# Fitting a nanobody to a sheet of mixed chemistry

How does a binder cover a β-sheet where hydrophobic side chains lie among acidic and basic ones? Nonpolar groups need burying, backbone groups need hydrogen-bond partners, and a charge placed near its opposite may also land near its like. Our target is a bacterial protein containing an Activator of Hsp90 ATPase homologue 1/2-like C-terminal domain, and our binder is a nanobody. Every structure and outcome here is a computational prediction, and none comes from an assay.

Target sequence: MTANVMVVVERQFDFPRQEVFRAWTDPQQLKRWRGSPGWHVEDETVGGDLKLGGRHTHVKIRDNDPTTRVVTDGVYSEYFEPDVFVSRERITGDPGIDPNVPLELRVEFTKYGREGKGTLVRIIQGPYDPDVAGWHGEGWEKELTRLQNFLAGTGEYANGGRA

Starting nanobody: QVQLVETGGGLVQAGGSLRLSCVASGGTSNIYEIGWFRQAPGKERDFVAGIEWNTGVQYYQDSVKGRFTISRDNAKNTVYLQMNSLKPEDTAVYYCKALVYDENNPKVLILVWGRGTLVTVSS

Computed backbone of the complex, before any changes:
């Protein structure tokens, strides 16, 4: 079986494309929101060179078990701010992901809403076997909810939370 | 299901031009996006140019901007790469890549690569 399925997840944000793009690509912002509930980004592990060919990294750790670590190392293979970036990534420490098989993360930022002031984010990520693609999509939905709360300053980010 | 075939490669002198074609077949009404990549010997596959289907926006690697033009002919299911002012460093195998809608699952796209076409630019 050849892994050739790209998971697609979409979310609308009431924020401009430049702001949403940088929330994703700026390591100082990414570290505040990446990860599903129960996880956070280890502060000292973030880095990124925000350009075509730039390398970037972050490490997710479980809130209650810092020995459970998921490392993402990536290189931007396309970087067209604020429209789209593509990252070729190696993910280590996720039992559902083979670190020797590169993954591609494509994130598109399309103008949305009145006067184009909002953003439609489309995540396209893989390739995966068809059997596992759905649960990776569910993981992205959780992360996008966290991104929404981060941008809005709501939920766990209310009153400067998760600073 | 979708298959991509690149043509138009060959040997050309520096300063010359070539036009590459990527012909898509097999369920082509479902193409989300097509782009061009290239791979020189011993190097990783690099992005060259792409076109966003829903906006028509074209993207170019800085090293090819102004020299290469991506275009498409939807009636022929073909994407072109017009390469002008070719340099020896443009020598590579050129690949087209597609993302294609899966008719049975709207939450996925299918990744397809072509087999590539060799471009050699002599000095």
């Amino acid at each position: 079986m050849t892994a050739n399925v790209m998971v697609v997840v979409e979310r609308q944000f009431d924020f401009p494309r430049q702001e949403v793009f940088r929330a994703w690509t700026d390591p100082q912002q990414l570290k505040r929101w990446r990860g599903s509930p129960g996880w956070h980004v280890e502060d000292e592990t973030v880095g990124g060179d925000l350009k075509l060919g730039g390398r970037h990294t972050h490490v997710k750790i479980r809130d209650n078990d810092p020995t459970t670590r998921v490392v993402t190392d990536g290189v931007y293979s396309e970087y067209f701010e604020p429209d789209v970036f593509v990252s070729r990534e190696r993910i280590t420490g996720d039992p559902g992901i083979d670190p020797n098989v590169p993954l591609e993360l494509r994130v598109e930022f399309t103008k949305y809403g009145r006067e184009g002031k909002g953003t439609l984010v489309r995540i396209i990520q893989g390739p995966y076997d068809p059997d596992v693609a759905g649960w990776h999509g569910e993981g992205w939905e959780k992360e996008l909810t966290r991104l929404q709360n981060f941008l809005a300053g709501t939920g766990e980010y209310a009153n400067g939370g998760r600073a | 299901q979708v298959q991509l075939v690149e043509t138009g490669g060959g040997l050309v002198q520096a300063g010359g031009s070539l036009r590459l074609s990527c012909v898509a077949s097999g369920g082509t009404s479902n193409i989300y996006e097509i782009g061009w990549f290239r791979q020189a010997p011993g190097k990783e596959r690099d992005f060259v140019a792409g076109i966003e289907w829903n906006t028509g926006v074209q993207y170019y690697q800085d090293s090819v901007k102004g020299r290469f033009t991506i275009s498409r002919d939807n009636a022929k299911n073909t994407v072109y790469l017009q390469m002008n002012s070719l340099k020896p460093e443009d020598t590579a195998v050129y690949y087209c890549k597609a993302l294609v809608y899966d008719e049975n699952n709207p939450k996925v796209l299918i990744l397809v690569w072509g087999r590539g076409t060799l471009v050699t630019v002599s000095s």

Residues are numbered sequentially along each chain, without an antibody numbering scheme. Replacements are always in the binder, and each variant is built from and compared with the best design so far.

## Contacts from CDR3 and CDR2

We begin with K97→N in CDR3, where the lysine forms a salt bridge with target E104. The K97→N form is predicted to grip the target far less tightly. It cannot be placed on the target with confidence, so its contacts are unknown. Asparagine is short and neutral, which suggests that the lysine's reach and charge help position the binder.

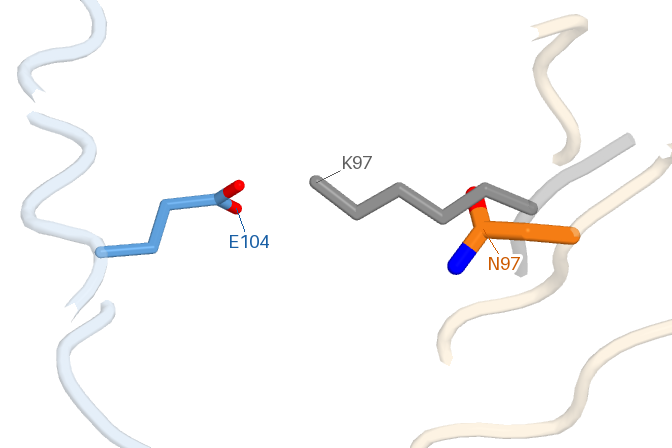
K97→N beside target E104, with the old side chain in gray, the new one in orange and the target's residues in blue. The close-ups each come from a single predicted structure, whose polar contacts are dashed; a bond that most other predictions lack is treated as absent in the text.

Next come Y101→F and L109→F together. Y101 has no stable contact, while L109 hydrogen-bonds backbone to backbone with target M6 and rests against target V8 and I124. My read of the prediction is a probable loss in affinity. F101 stays unengaged and F109 keeps the leucine's contacts, but binder Y32 loses its packing against target I124. The ring at 109 may crowd that spot, though the two replacements cannot be separated.

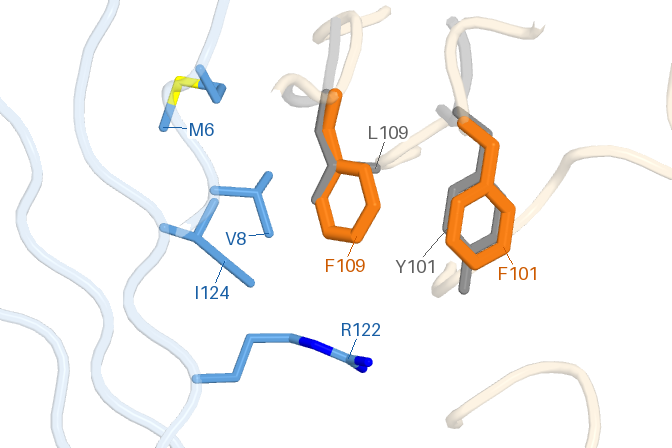
Y101→F and L109→F, with target M6, V8, R122 and I124.

Y59→R changes a CDR2 tyrosine lying against target F80, D83 and V84. Its predicted effect on binding is an improvement. Arginine still packs against F80 and V84 and adds a salt bridge with D83, although it comes near the target's positive R106. A long chain with a charged tip probably suits a hydrophobic patch bordered by an acid. R59 is carried forward.

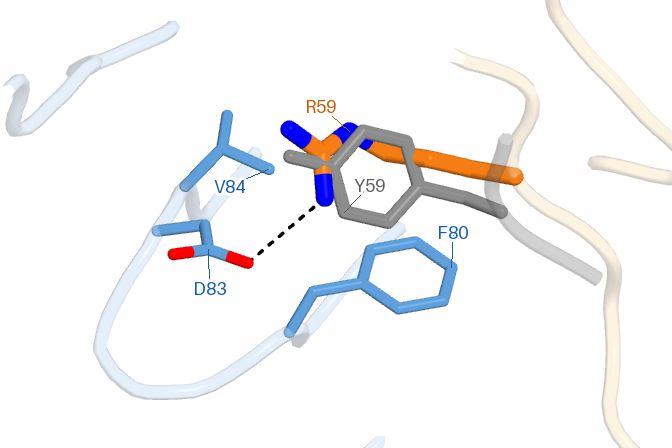
Y59→R, with target F80, D83 and V84.

## CDR3 along the target's N-terminal strand

V108→P replaces a valine that packs against target V5. The proline form is expected to grip far less tightly. P108 still touches V5, but its neighbor K107 loses its backbone hydrogen bond with target V8. Proline's ring restricts the backbone and probably distorts the pairing between the two chains.

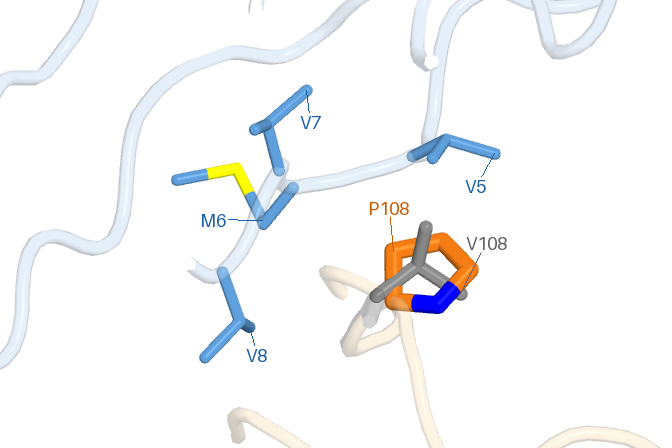
V108→P, with target V5, M6, V7 and V8.

Now take K107→W with V108→W. K107 supplies that backbone bond to target V8, and V108 covers target V5. The model points to a probable loss in affinity. W107 keeps the bond, and W108 reaches beyond V5 to target P130 and A133. The added contacts do not explain the loss; either bulky ring, or the removed charge, could be responsible.

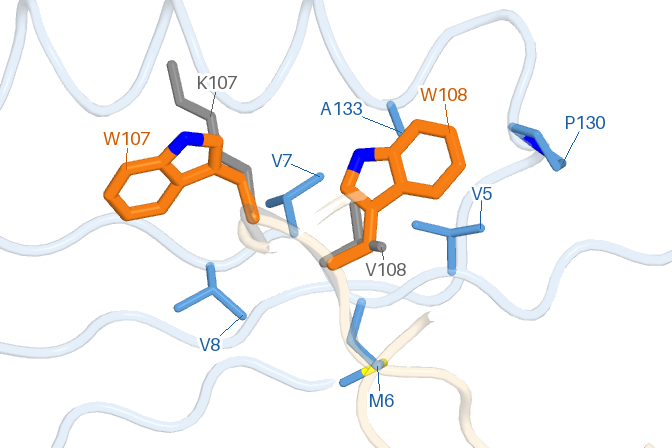
K107→W and V108→W, with target V5 to V8, P130 and A133.

L109→F returns, this time with I110→V. L109 bonds to the backbone of target M6 and covers V8 and I124, while I110 only brushes target N4 and V5. The computed effect is a reduction in binding. F109 retains the leucine's contacts, V110 grazes N4, and binder V108 gains target M6. However, binder L111 loses contact with target P127, and Y32 again loses I124. The repetition casts suspicion on phenylalanine, although it is never tested alone.

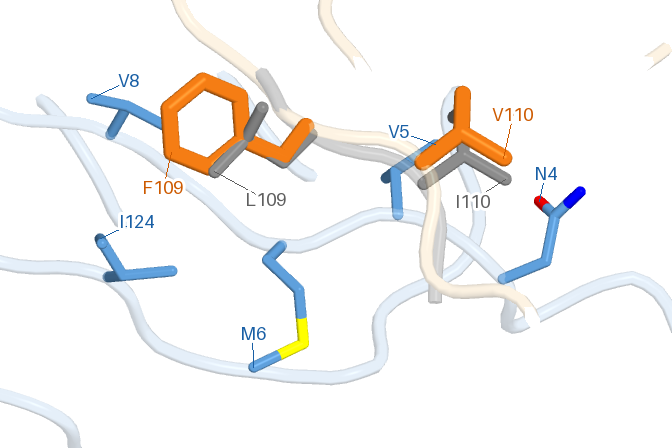
L109→F and I110→V, with target N4, V5, M6, V8 and I124.

V108→L and L109→M alter the neighbors that sit against target V5 and against target V8 and I124, respectively. This form is predicted to grip more tightly. L108 reaches V7 as well as V5, and M109 preserves the leucine's packing and its backbone bond to M6, though binder L111 loses P127. Longer, flexible aliphatic chains may fit this surface better. Neither can be credited alone, and both are carried forward.

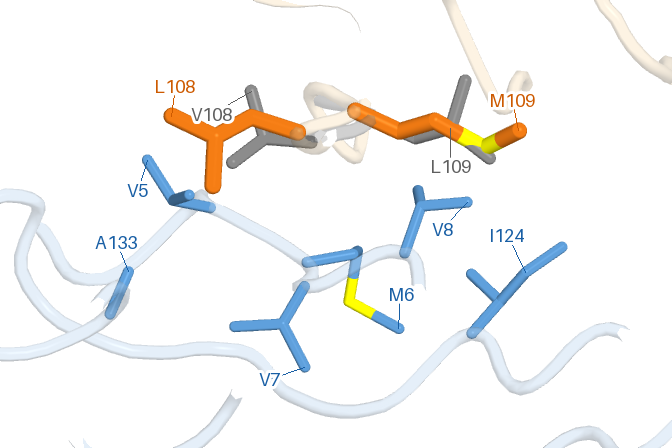
V108→L and L109→M, with target V5 to V8, I124 and A133.

## Side chains on and around the paired strands

E33→G removes a CDR1 glutamate that forms a salt bridge with target R106 but also lies near target E108. My read of the model is probably no real difference in affinity. Glycine makes no stable contact, so the glutamate's attraction and repulsion may roughly cancel. The best design so far keeps E33.

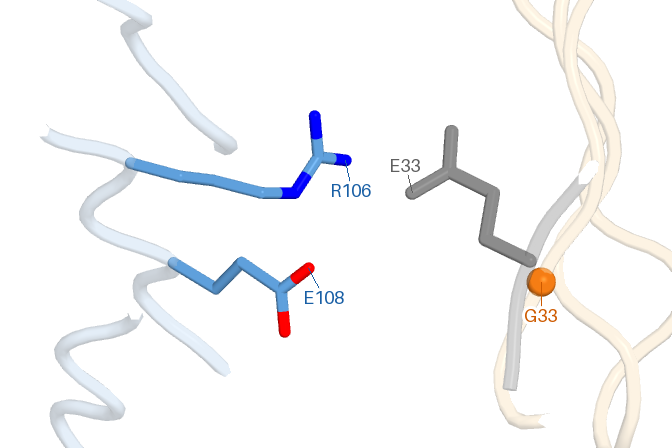
E33→G, with target R106 and E108.

M109→A shortens the side chain covering target V8 and I124. The predicted effect is a reduction in binding. Alanine keeps the backbone bond with target M6 but loses the packing. Binder L108 also lets go of V7, while Y101 moves against V8. Backbone pairing alone seems insufficient here: the hydrophobic patch needs covering too.

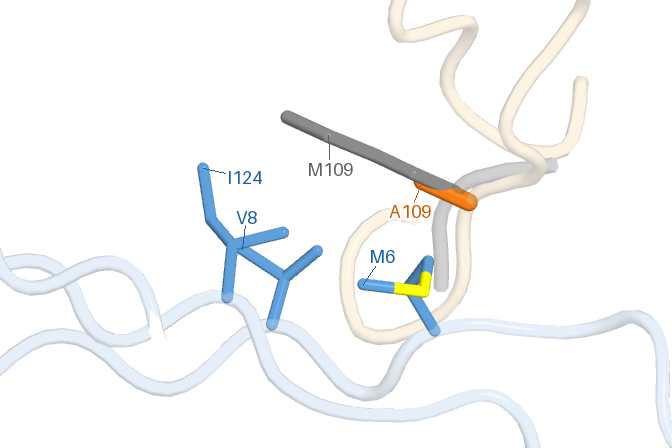
M109→A, with target M6, V8 and I124.

P106→L replaces a proline that only grazes target V8. The leucine form is expected to grip just as tightly. Its contact with V8 is equally faint, so the side chain is probably too peripheral to matter. P106 stays.

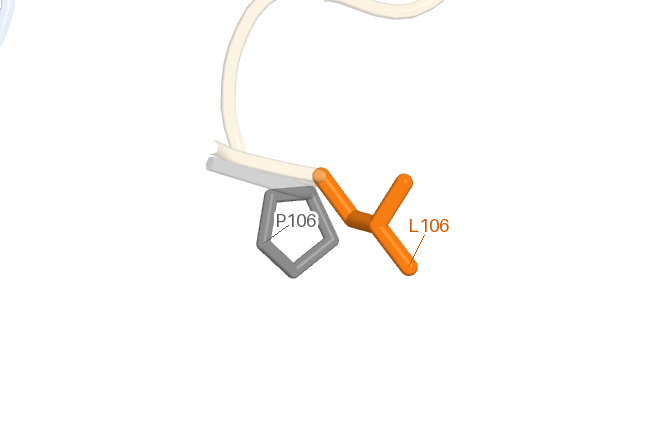
P106→L, with no target residue near enough to be drawn.

L111→N changes a residue that bonds to the backbone of target N4 and packs against target M6. The prediction suggests no real difference in affinity. Asparagine gives up both interactions and merely skims target M6 and E104. This end of the pairing may contribute less than its contacts imply. L111 stays.

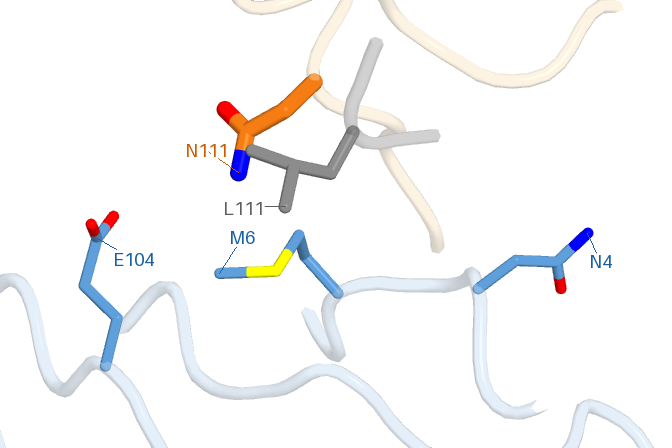
L111→N, with target N4, M6 and E104.

## The CDR2 patch and the rim of CDR3

R59→I replaces the arginine lying over target F80 and V84, near R106. The computed effect is a large reduction in binding. Isoleucine touches only F80. Tyrosine and arginine both extend to V84, so the shorter, branched chain probably lacks the reach. Lost charge may contribute, but the arginine's bridge to D83 is absent from this comparison's model and is therefore less certain.

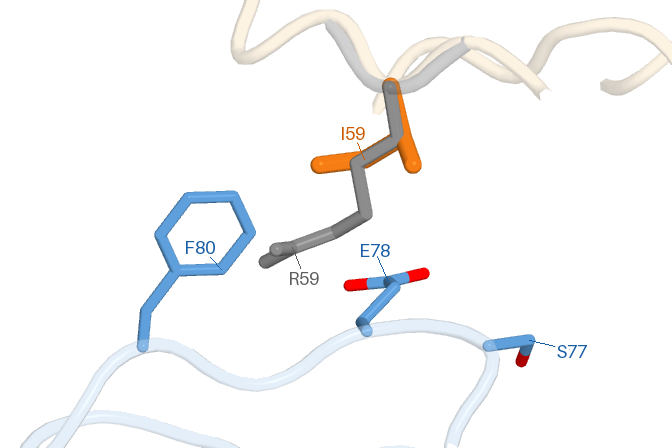
R59→I, with the old binder laid onto the new pose beside target S77, E78 and F80.

Y101→E and I110→Y alter two marginal residues: here Y101 skims target E10 and R122, and I110 skims target N4 and V5. This form is predicted to grip just as tightly. E101 has no lasting contact and Y110 packs against V5. Elsewhere, binder L108 loses V7 and E33 is no longer close to target E108. These shifts may offset each other or simply be minor, and neither replacement is kept.

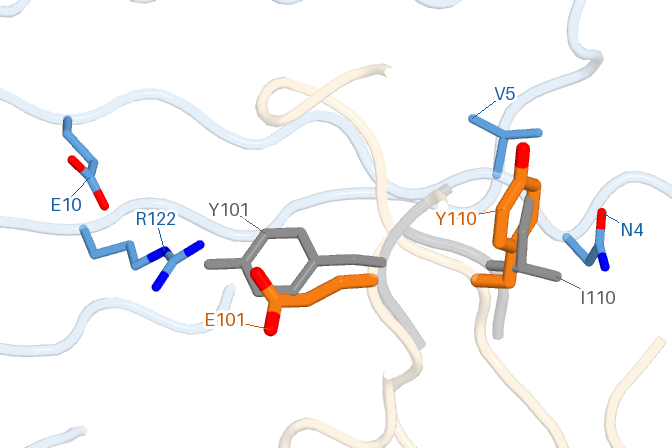
Y101→E and I110→Y, with target N4, V5, E10 and R122.

D102→P changes a residue with no stable target contact. I read the prediction as probably no real change in affinity. Proline is just as unengaged, though binder L108 again loses target V7. Unlike position 108, this spot lies outside the paired strand, which probably explains its tolerance for proline. D102 stays.

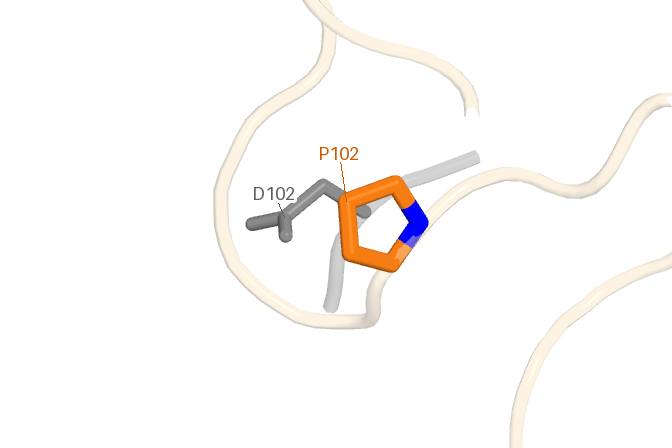
D102→P, with no target residue near enough to be drawn.

## CDR1 and the target's charged strands

Y32→Q replaces a tyrosine that hydrogen-bonds to target E108 and R122 and packs against both, as well as I124. The predicted effect is a large reduction in binding. Glutamine holds none of these contacts. It can form hydrogen bonds, but it presumably lacks the reach and flat surface that let tyrosine bond and pack at once.

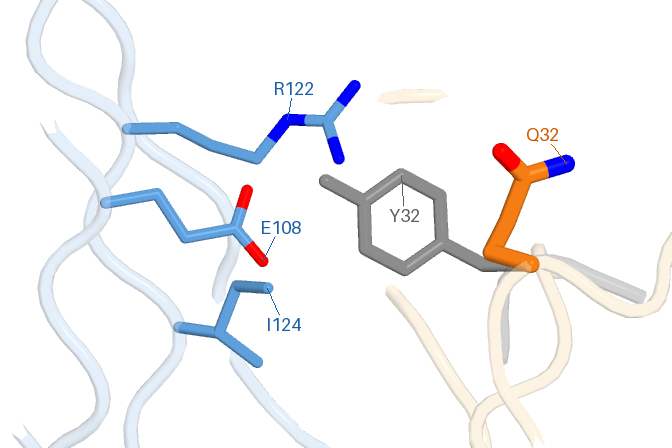
Y32→Q, with target E108, R122 and I124.

E33→D comes with L99→K. E33 pairs with target R106 near E108, and L99 rests against target I124. This form is expected to grip far less tightly. D33 makes no stable contact. K99 still touches I124 and forms a salt bridge with target E104, but it sits near R106. Binder M109 gains packing against M6, while Y32 loses its hydrogen bond to R122. Since glycine is tolerated at 33, a charge intruding at 99 is the likelier cause, though this variant cannot prove it.

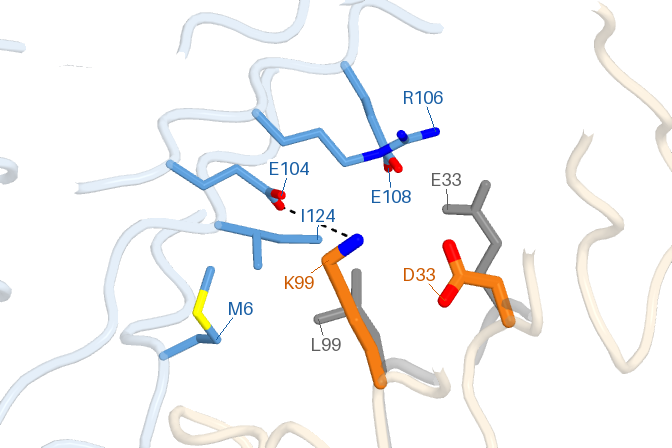
E33→D and L99→K, with target M6, E104, R106, E108 and I124.

E33→Y again replaces the glutamate between target R106 and E108. My read of the prediction is a probable gain in affinity. Tyrosine packs against R106, and the like-charge contact with E108 is gone. Glycine also removes that repulsion without a gain, so the benefit probably depends on the ring lying against the arginine. Y33 is kept.

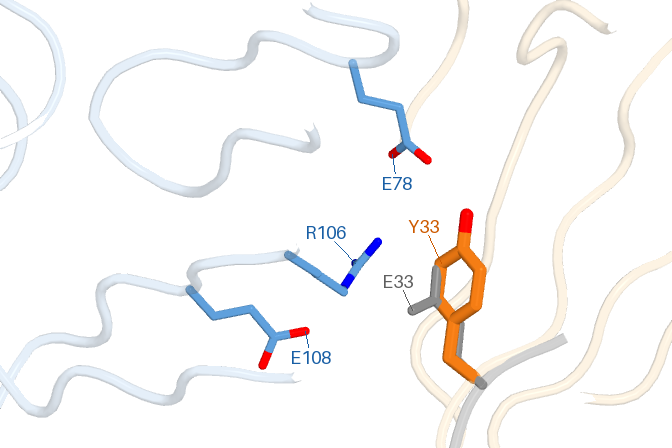
E33→Y, with target E78, R106 and E108.

## What this target wants from a binder

The best design overall carries E33→Y, Y59→R, V108→L and L109→M. It is predicted to bind far better than the starting nanobody, and its interface is modelled with confidence.

Final nanobody: QVQLVETGGGLVQAGGSLRLSCVASGGTSNIYYIGWFRQAPGKERDFVAGIEWNTGVQRYQDSVKGRFTISRDNAKNTVYLQMNSLKPEDTAVYYCKALVYDENNPKLMILVWGRGTLVTVSS

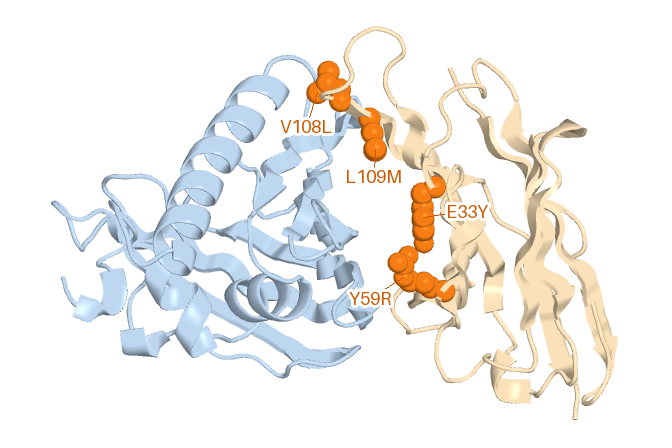
The final complex, with the target in pale blue, the binder in pale orange and the side chains that differ from the start as orange spheres.

The predictions favor a CDR3 that pairs with the target's N-terminal strand, especially through the backbone of binder positions 107 and 109. They favor medium-sized, flexible hydrophobic side chains along it: leucine at 108 against target V5, and methionine at 109 over V8 and I124, with L99 also covering I124.

Across the sheet, they favor tyrosine at 32 for target E108 and R122, lysine at 97 for E104, a neutral aromatic ring at 33 against R106, and a long, positive side chain at 59 spanning F80 and V84 toward D83. Binder F47 also packs against target E78 and F80, but no variant tests it. Positions 101, 102, 106, 110 and 111 tolerate the replacements in the variants that leave predicted binding unchanged.

The predictions argue against proline at 108, alanine at 109, and shorter side chains at 32, 59 or 97. More tentatively, they disfavor bulky rings at 107 to 109 and a charge at 99. Where the target's acids and bases sit side by side, judge a salt bridge together with the like charges around it.